Target, a DUF1311 domain-containing protein from Sphingomonadales (possibly one domain of it): MILLTLLAAAQTQTIDCDNAVTQSAMTQCARQSFAKADALLNAEYRQTMAIMRKLDAEPGSHPAGDTRPGYAAALTEAQRAWIAFRDAHCRTMGYQMRGGSAEPMLVWGCRETLTRDRTEQLIDLRKN

Starting antibody Fv: VH: QVQLQESGPGLVKPSETLSLTCTVSGFSISSSSLHWVRQAPGKGLEWLGVIKYWGRAKYNTPFTSRLTISVDTSKNQFSLKLSSVTAADTAVYYCARLGFFFEVHWGQGTLVTVSS VL: EIVLTQSPDFQSVTPKEKVTITCRASQSAFFGFHWYQQKPDQSPKLLIKHMAILDSGIPSRFSGSGSGTDFTLTINSLEAEDAATYYCQQTYNRPWTFGQGTKLEIK

Folding the sequences together gives this model.
């Protein structure tokens, strides 16, 4: 069941986006570009999270009397807040074409752009 | 209300370092990606690089060895230094930012002439 | 790097005529494709953002359209004030790249 769902999604990603001329095809291509960026973000998030969990496991990582969340919990909170921001911001961006056929393409393009930026932020975070 | 203003010497000698500053008002420099673009006289536009508050500067490939972009958030300024200039570096230099919807907001531009 | 190729490089045009400028990208750009007008000694002026959205204050005679790699700026009834150089630009991928420009002159 789940394998059939994954195969169907992979087949829809074979649209020739260099020859997409209808609005619906262009929107699907923008969605596919977001899905690629999202997969790369999720991979980077996993790497950054693993580093945060190692920091939490180190002796002395939790100062006495400090009630704030650990490194991994802080990153989880940050990522959830960022996803909420991305989706709300890109909804606002799409409203420049509100109700028009291009609105979804703007939303997906905005989401992709912000998602690529977030991946860079996480890379910079783990290297500092 | 958003303004970007380039400043620096209009004349630079060959082999020296071109140094420009962009002063920003009407928004927080820490909330934007900040770019340099140049245009040689009678020529097209060329993107030089970008800096973000939270990240490292990124440069267009031909400039990676000569270009430094930096930011001073306390002065709401960002800067360009281009080393080892030649006459080919004569251009109008623009600072720019991405707007809320990813459009580019341009400064007025400043001409820098590289000449003996 | 996404290379943008404009056509034509130059066009001499009679007022009131329809003008079409094209820009072809070497890779798809479904977001972050823009058109600018530049007059002598001025910074570029944004006309159209994200392929088809007119910037605030831009006359409705300007329009943009496109598909994955082929983009078009249209001026439906040319005014004398539209004599300028026009650039396409993408901000989708770094480095940002621009078309080489299309100079429009009035006959």
């Amino acid at each position: 069941m789940i394998l059939l769902t994954l195969l169907a999604a992979a087949q829809t990603q074979t649209i020739d986006c260099d020859n997409a001329v209808t609005q619906s095809a262009m929107t699907q291509c923008a969605r596919q570009s977001f899905a690629k960026a999202d997969a790369l973000l999720n991979a980077e998030y996993r790497q950054t999270m693993a580093i945060m969990r190692k920091l939490d496991a180190e002796p002395g990582s939790h100062p006495a009397g400090d009630t704030r969340p650990g490194y991994a919990a802080a990153l989880t909170e940050a990522q959830r807040a960022w996803i909420a921001f991305r989706d709300a911001h890109c909804r606002t961006m799409g409203y420049q074409m509100r109700g028009g056929s291009a609105e979804p393409m703007l939303v997906w393009g905005c989401r992709e752009t912000l998602t690529r930026d977030r991946t860079e932020q996480l890379i910079d975070l783990r290297k500092n | 209300q958003v303004q970007l203003q380039e400043s620096g010497p209009g004349l630079v000698k060959p082999s020296e370092t071109l140094s420009l500053t962009c002063t920003v008002s009407g928004f927080s420099i820490s909330s934007s990606s900040l770019h340099w673009v140049r245009q040689a006289p009678g020529k097209g536009l060329e993107w030089l690089g970008v800096i973000k508050y939270w990240g490292r500067a990124k440069y267009n490939t031909p400039f990676t060895s000569r270009l430094t972009i930096s930011v001073d958030t306390s002065k709401n300024q960002f800067s360009l230094k281009l080393s080892s200039v030649t006459a080919a570096d004569t251009a109008v230099y623009y600072c720019a930012r991405l707007g809320f919807f990813f459009e580019v907001h341009w400064g007025q531009g400043t001409l820098v002439t590289v000449s003996s | 790097e996404i290379v943008l190729t404009q056509s034509p490089d130059f066009q001499s045009v009679t007022p009131k005529e329809k003008v079409t400028i094209t820009c072809r990208a070497s890779q798809s750009a479904f977001f972050g494709f823009h058109w600018y007008q530049q007059k002598p000694d001025q910074s570029p002026k944004l006309l159209i953002k994200h392929m088809a959205i007119l910037d605030s204050g831009i006359p409705s005679r300007f329009s943009g359209s496109g598909s994955g790699t082929d983009f078009t700026l249209t001026i439906n009834s040319l005014e004398a004030e539209d004599a300028a150089t026009y650039y396409c630009q993408q901000t989708y991928n770094r480095p940002w790249t621009f078309g080489q420009g299309t100079k429009l002159e009035i006959k």

Numbering is sequential along each chain. Antibody residues are marked heavy or light, and unmarked residues belong to the target. All structures and binding effects are computed, not measured.

The site is mostly helical. Heavy CDR-H3 and light CDR-L2 meet a largely nonpolar surface around M93, M97 and L106. Light CDR-L1 reaches M26, C29 and the C17–V21 loop, while heavy CDR-H2 faces an acidic stretch containing D117, E120 and D124. Each trial mutates the best design so far, called the parent sequence.

## Trial 1: heavy F100H

Heavy F100 in CDR-H3 rests against H89 and hydrogen-bonds to it through the backbone. The histidine variant ranks lower and is dropped. The hydrogen bond survives without the packing, and a more polar side chain may suit this position poorly.

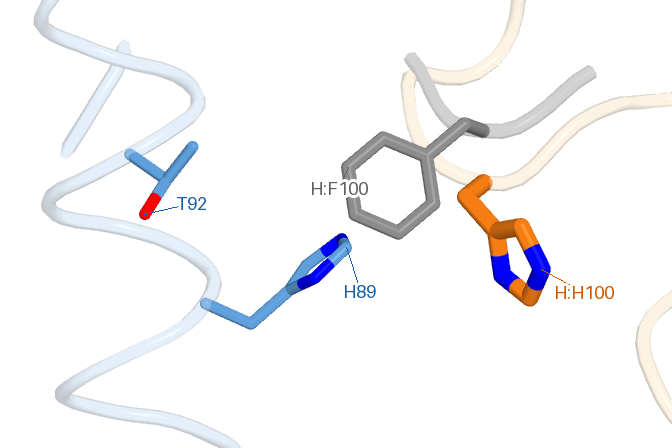
Heavy F100H beside H89 and T92, with the old side chain gray, the new one orange and target residues blue. Here and below, any dashes link polar atoms that lie close in one sampled model; the text follows the consensus of the predictions, so the two can differ.

## Trial 2: light Y92K

Light Y92 in CDR-L3 packs against E112 and forms hydrogen bonds with E112 and R116. With lysine, predicted affinity increases, and the mutation enters the parent sequence. Light K92 exchanges those contacts for a hydrogen bond to S33. Its charge may also complement nearby E112, although no salt bridge appears.

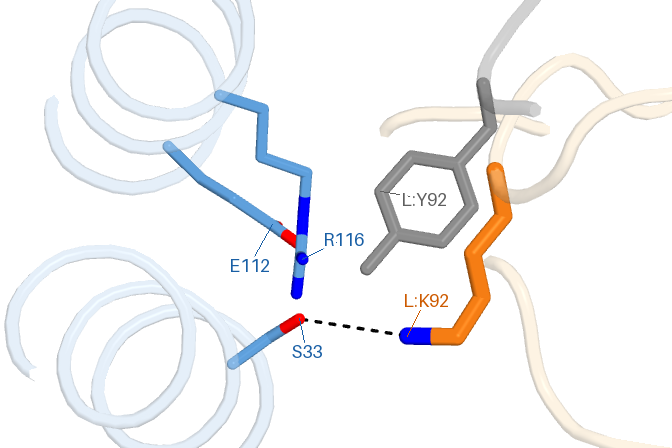
Light Y92K with S33, E112 and R116.

## Trial 3: heavy F102Y and light F30V

Heavy F102 contacts M93, C110 and T113, while light F30 covers A20, M26 and C29. The calculation disfavors the pair. Heavy Y102 has no stable contact, and light V30 touches M26 and M105. Either the cost of burying a hydroxyl or valine's shorter reach could be responsible.

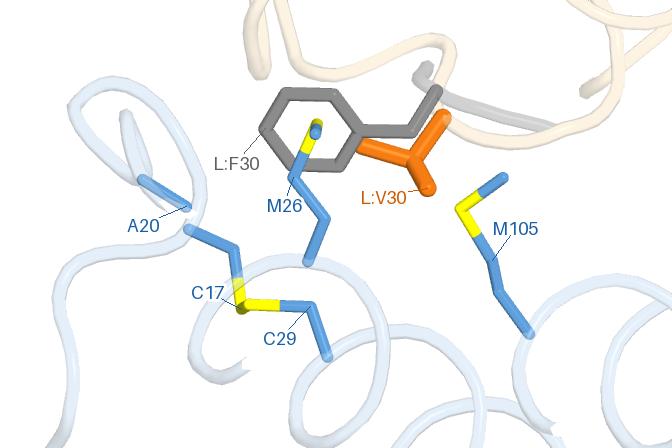
Light F30V with A20, M26, C29 and M105.

## Trial 4: heavy F100L and light I53V

Heavy F100 lies against H89, and light I53 in CDR-L2 against M97 and L106. This variant ranks higher, so both mutations are carried forward. Heavy L100 keeps only the backbone bond to H89, and light V53 keeps both partners. The ring at heavy 100 appears dispensable, but the contacts do not explain the gain.

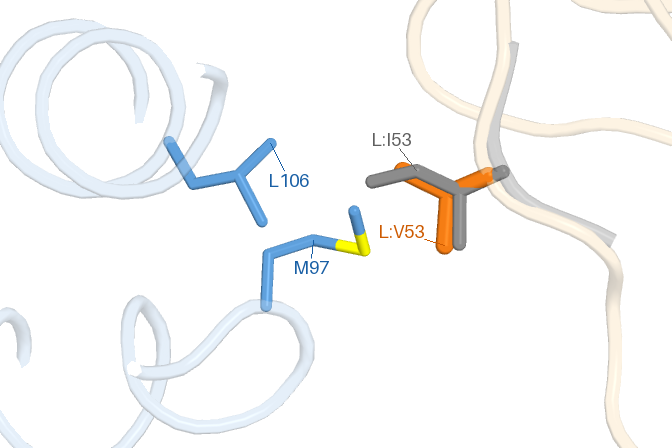
Light I53V beside M97 and L106.

## Trial 5: light S28P and light F30S

In CDR-L1, light S28 hydrogen-bonds to C17 and D18, and light F30 covers A20, M26 and C29. Predicted affinity decreases sharply. Light P28 touches the loop without hydrogen bonds, light S30 reaches only M105, and heavy F102 loses its packing. Both polar and nonpolar losses probably contribute.

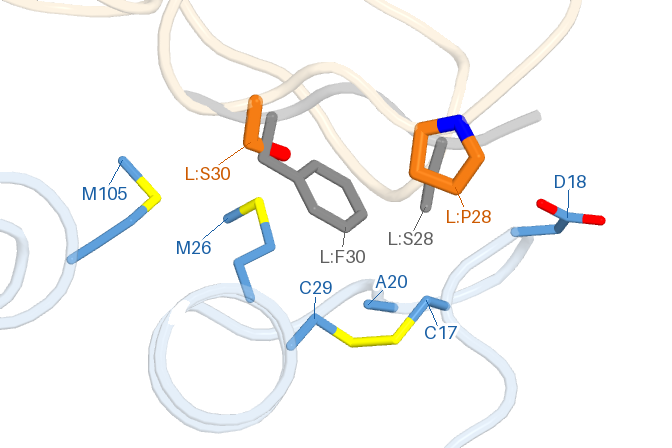
Light S28P and F30S with C17, D18, M26, C29 and M105.

## Trial 6: light G32F

Light G32 in CDR-L1 makes no lasting target contact. Phenylalanine here ranks far worse. The ring meets G109 and E112, but heavy F102 loses M93, C110 and T113, suggesting that the added bulk displaces existing packing.

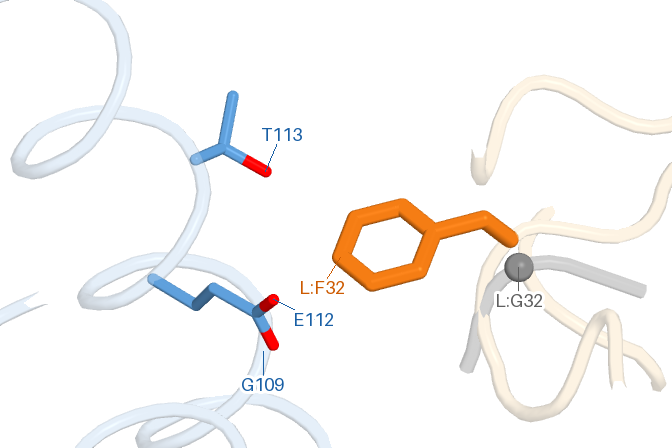
Light G32F near G109, E112 and T113.

## Trial 7: heavy F102Y and light V53M

Heavy F102 sits against M93, C110 and T113, and light V53 against M97 and L106. The combination is strongly disfavored by the calculation. Heavy Y102 only grazes M93, light M53 trades L106 for Q96, and hydrogen bonds to C17 and Q96 disappear. Tyrosine again seems to fit poorly, although it is not tested alone.

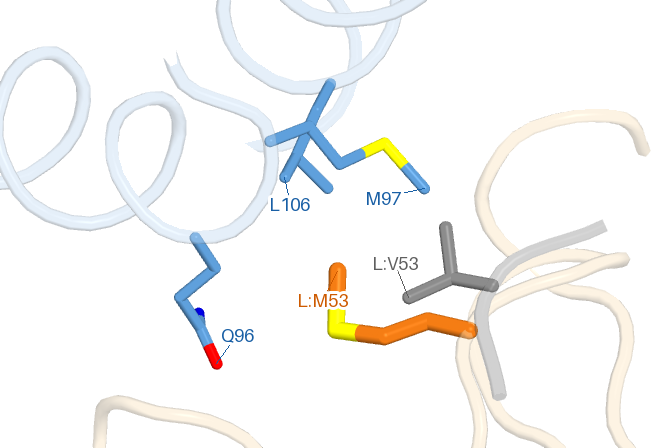
Light V53M with Q96, M97 and L106.

## Trial 8: light S28K

Light S28 hydrogen-bonds to the backbone of C17 and, through its own backbone, to D18. Lysine ranks much lower. It still touches C17 but forms neither bond, suggesting that serine's short reach and hydroxyl match this loop.

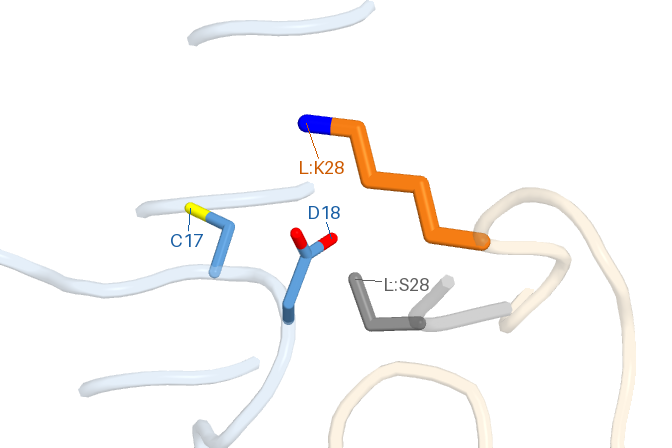
Light S28K beside C17 and D18.

## Trial 9: heavy R56W

Heavy R56 in CDR-H2 makes only marginal contact with D124. Tryptophan brings a large decrease in predicted affinity. It hydrogen-bonds to D124, but heavy K52 loses its salt bridge and light S28 loses both hydrogen bonds. Such scattered losses suggest that the bulky ring shifts the whole antibody.

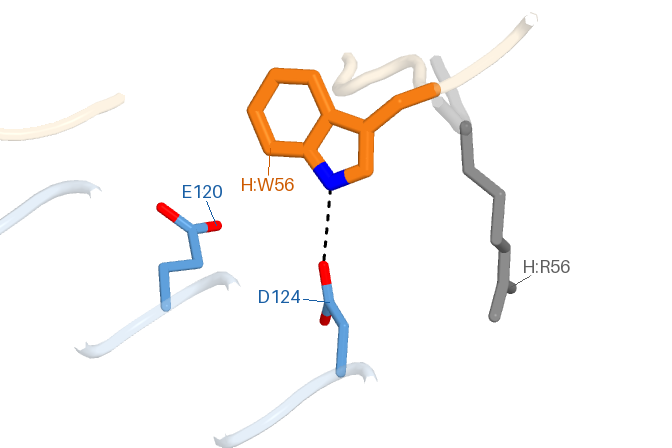
Heavy R56W near E120 and D124, with the old binder laid onto the new pose.

## Trial 10: light S28D and light H50D

Light S28 bonds to C17 and D18, while light H50 in CDR-L2 contacts M93 and L106. The two aspartates rank far worse. Light D28 loses the C17 hydrogen bond and lies close to D18, and light D50 retains only L106. Repulsion from D18 and a charge against nonpolar residues are both plausible costs.

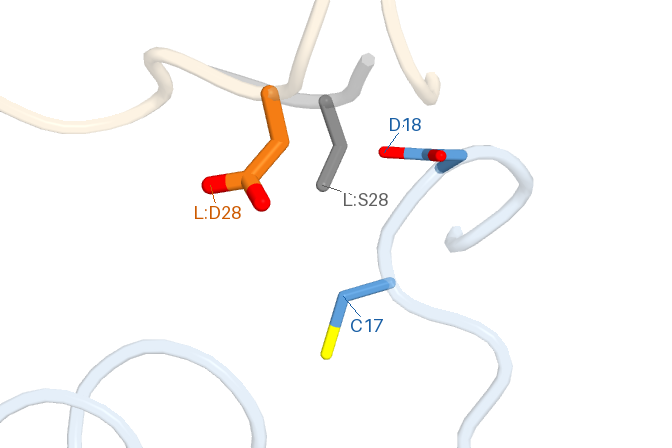
Light S28D with C17 and D18.

## Trial 11: heavy F101L

Heavy F101 in CDR-H3 spans H89, T92 and M93. Predicted affinity decreases with leucine, which merely brushes these residues and Q96. The broader aromatic ring probably fills this surface better.

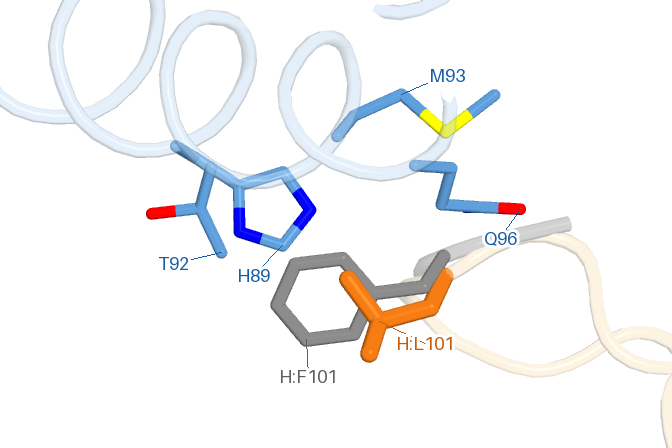
Heavy F101L among H89, T92, M93 and Q96.

## Trial 12: heavy K52E

Heavy K52 in CDR-H2 forms a salt bridge with D117. Reversing its charge leaves the rank about the same, and the parent sequence stands. Heavy E52 and F102 lose their contacts, while heavy Y53 gains a hydrogen bond to D117 and heavy W54 one to D124. These gains may offset the losses.

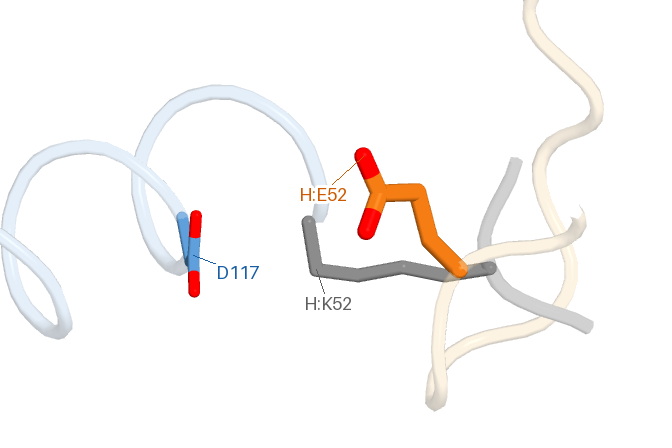
Heavy K52E beside D117.

## Trial 13: heavy K58H and light A52L

Heavy K58 in CDR-H2 only just reaches E120, and light A52 in CDR-L2 has no stable contact. The calculation favors the pair, and both join the parent sequence. Heavy H58 hydrogen-bonds to E120, and light L52 packs against M97 and A102. Heavy Y53 and W54 add hydrogen bonds to Q121 and D124, respectively. The gain could reflect this polar network, the added hydrophobic burial, or both.

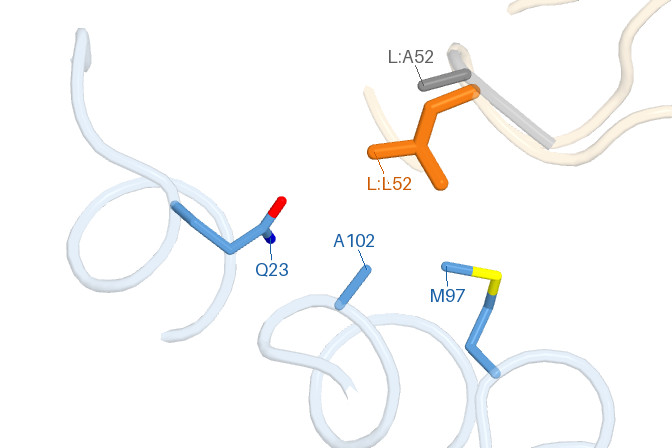
Light A52L with Q23, M97 and A102.

## Trial 14: heavy L100Y and light S28R

Heavy L100 bonds to H89 through its backbone, and light S28 holds C17 and D18. The variant ranks far lower. Heavy Y100 keeps its bond, but light R28 touches C17 and C29 without hydrogen bonds, and light F30 shifts to A30 and M105. By analogy with light S28K, losing serine is the likelier cause.

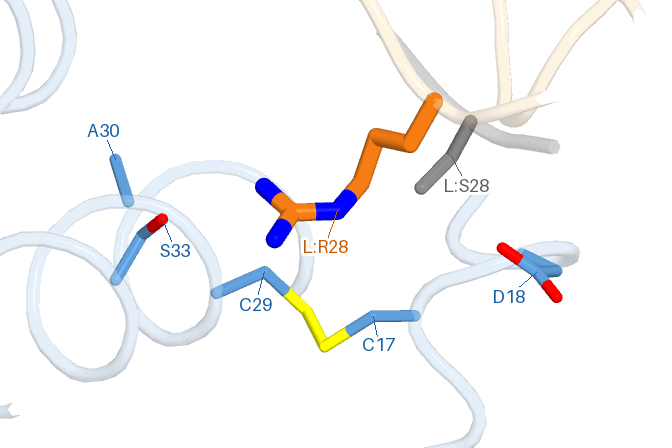
Light S28R with C17, D18, C29, A30 and S33.

## Trial 15: heavy Y53R and heavy R56D

Heavy Y53 hydrogen-bonds to Q121, and heavy R56 now forms salt bridges with E120 and D124. Together the mutations decrease predicted affinity. Heavy R53 finds no stable partner, heavy D56 only skims K127, and heavy W54 and H58 lose their hydrogen bonds. An aspartate facing this acidic helix may help unravel the network.

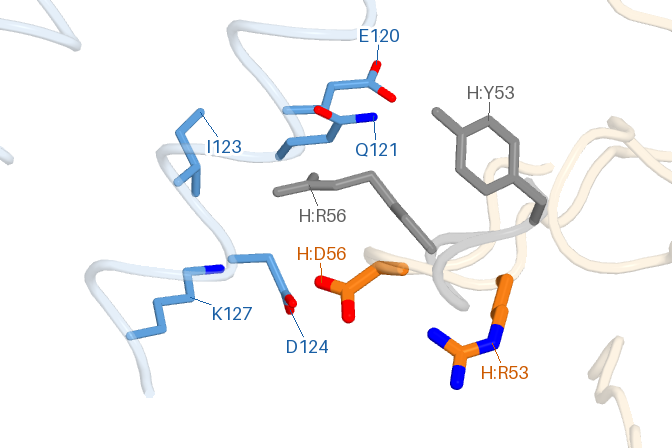
Heavy Y53R and R56D with E120, Q121, D124 and K127.

## Trial 16: heavy S32A and light F30I

Heavy S32 in CDR-H1 has no persistent contact, whereas light F30 covers A20, M26 and C29. Predicted affinity is essentially unchanged, and neither mutation is kept. Heavy A32 remains uninvolved, and light I30 contacts M26, C29 and M105. Isoleucine may substitute adequately because it keeps C29, which the valine and serine variants lose.

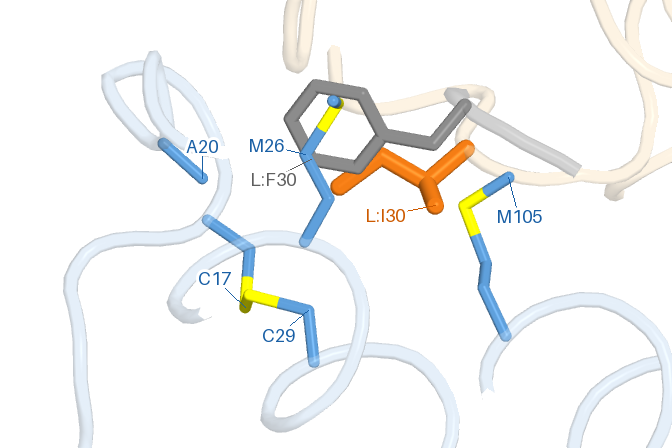
Light F30I with A20, M26, C29 and M105.

## Resulting design

The best design comes from trial 13 and carries heavy K58H and F100L with light A52L, I53V and Y92K. It ranks far higher than the start, and its interface is predicted with confidence.

Final sequence: VH: QVQLQESGPGLVKPSETLSLTCTVSGFSISSSSLHWVRQAPGKGLEWLGVIKYWGRAHYNTPFTSRLTISVDTSKNQFSLKLSSVTAADTAVYYCARLGLFFEVHWGQGTLVTVSS VL: EIVLTQSPDFQSVTPKEKVTITCRASQSAFFGFHWYQQKPDQSPKLLIKHMLVLDSGIPSRFSGSGSGTDFTLTINSLEAEDAATYYCQQTKNRPWTFGQGTKLEIK

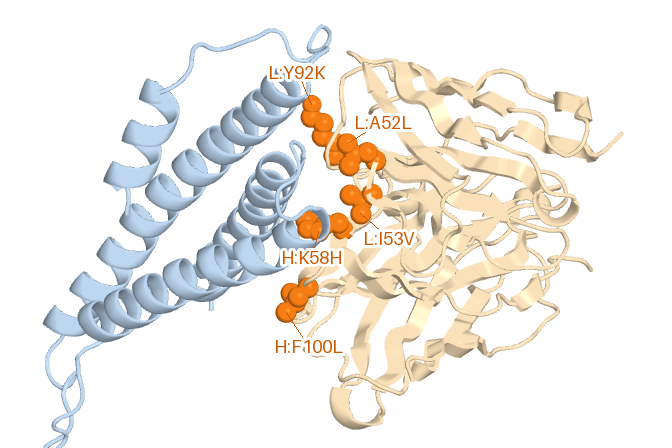
The final complex, with the target pale blue, the antibody pale orange and mutated side chains as orange spheres.

## What the predictions favor

At the C17–D18 loop, the predictions favor a small hydrogen-bonding serine at light 28, with a sizeable hydrophobic residue at light 30 to cover M26 and C29. Around M93, they favor phenylalanines at heavy 101 and probably heavy 102, supported by light F31 and H50. Aliphatic side chains suit light 52 and 53 near M97, and heavy 100 near H89, although this evidence comes from paired mutations.

Along the acidic helix, the favored design offers hydrogen bonds from heavy Y53, W54 and H58, and salt bridges from heavy R56 and light R94. The heavy K52 salt bridge appears replaceable. Lysine is preferred to tyrosine at light 92.

The predictions argue against replacing light S28, shrinking heavy F101, or placing bulky aromatics at light 32 or heavy 56. They also disfavor histidine at heavy 100 and, less certainly, tyrosine at heavy 102 and aspartate at light 50 or heavy 56.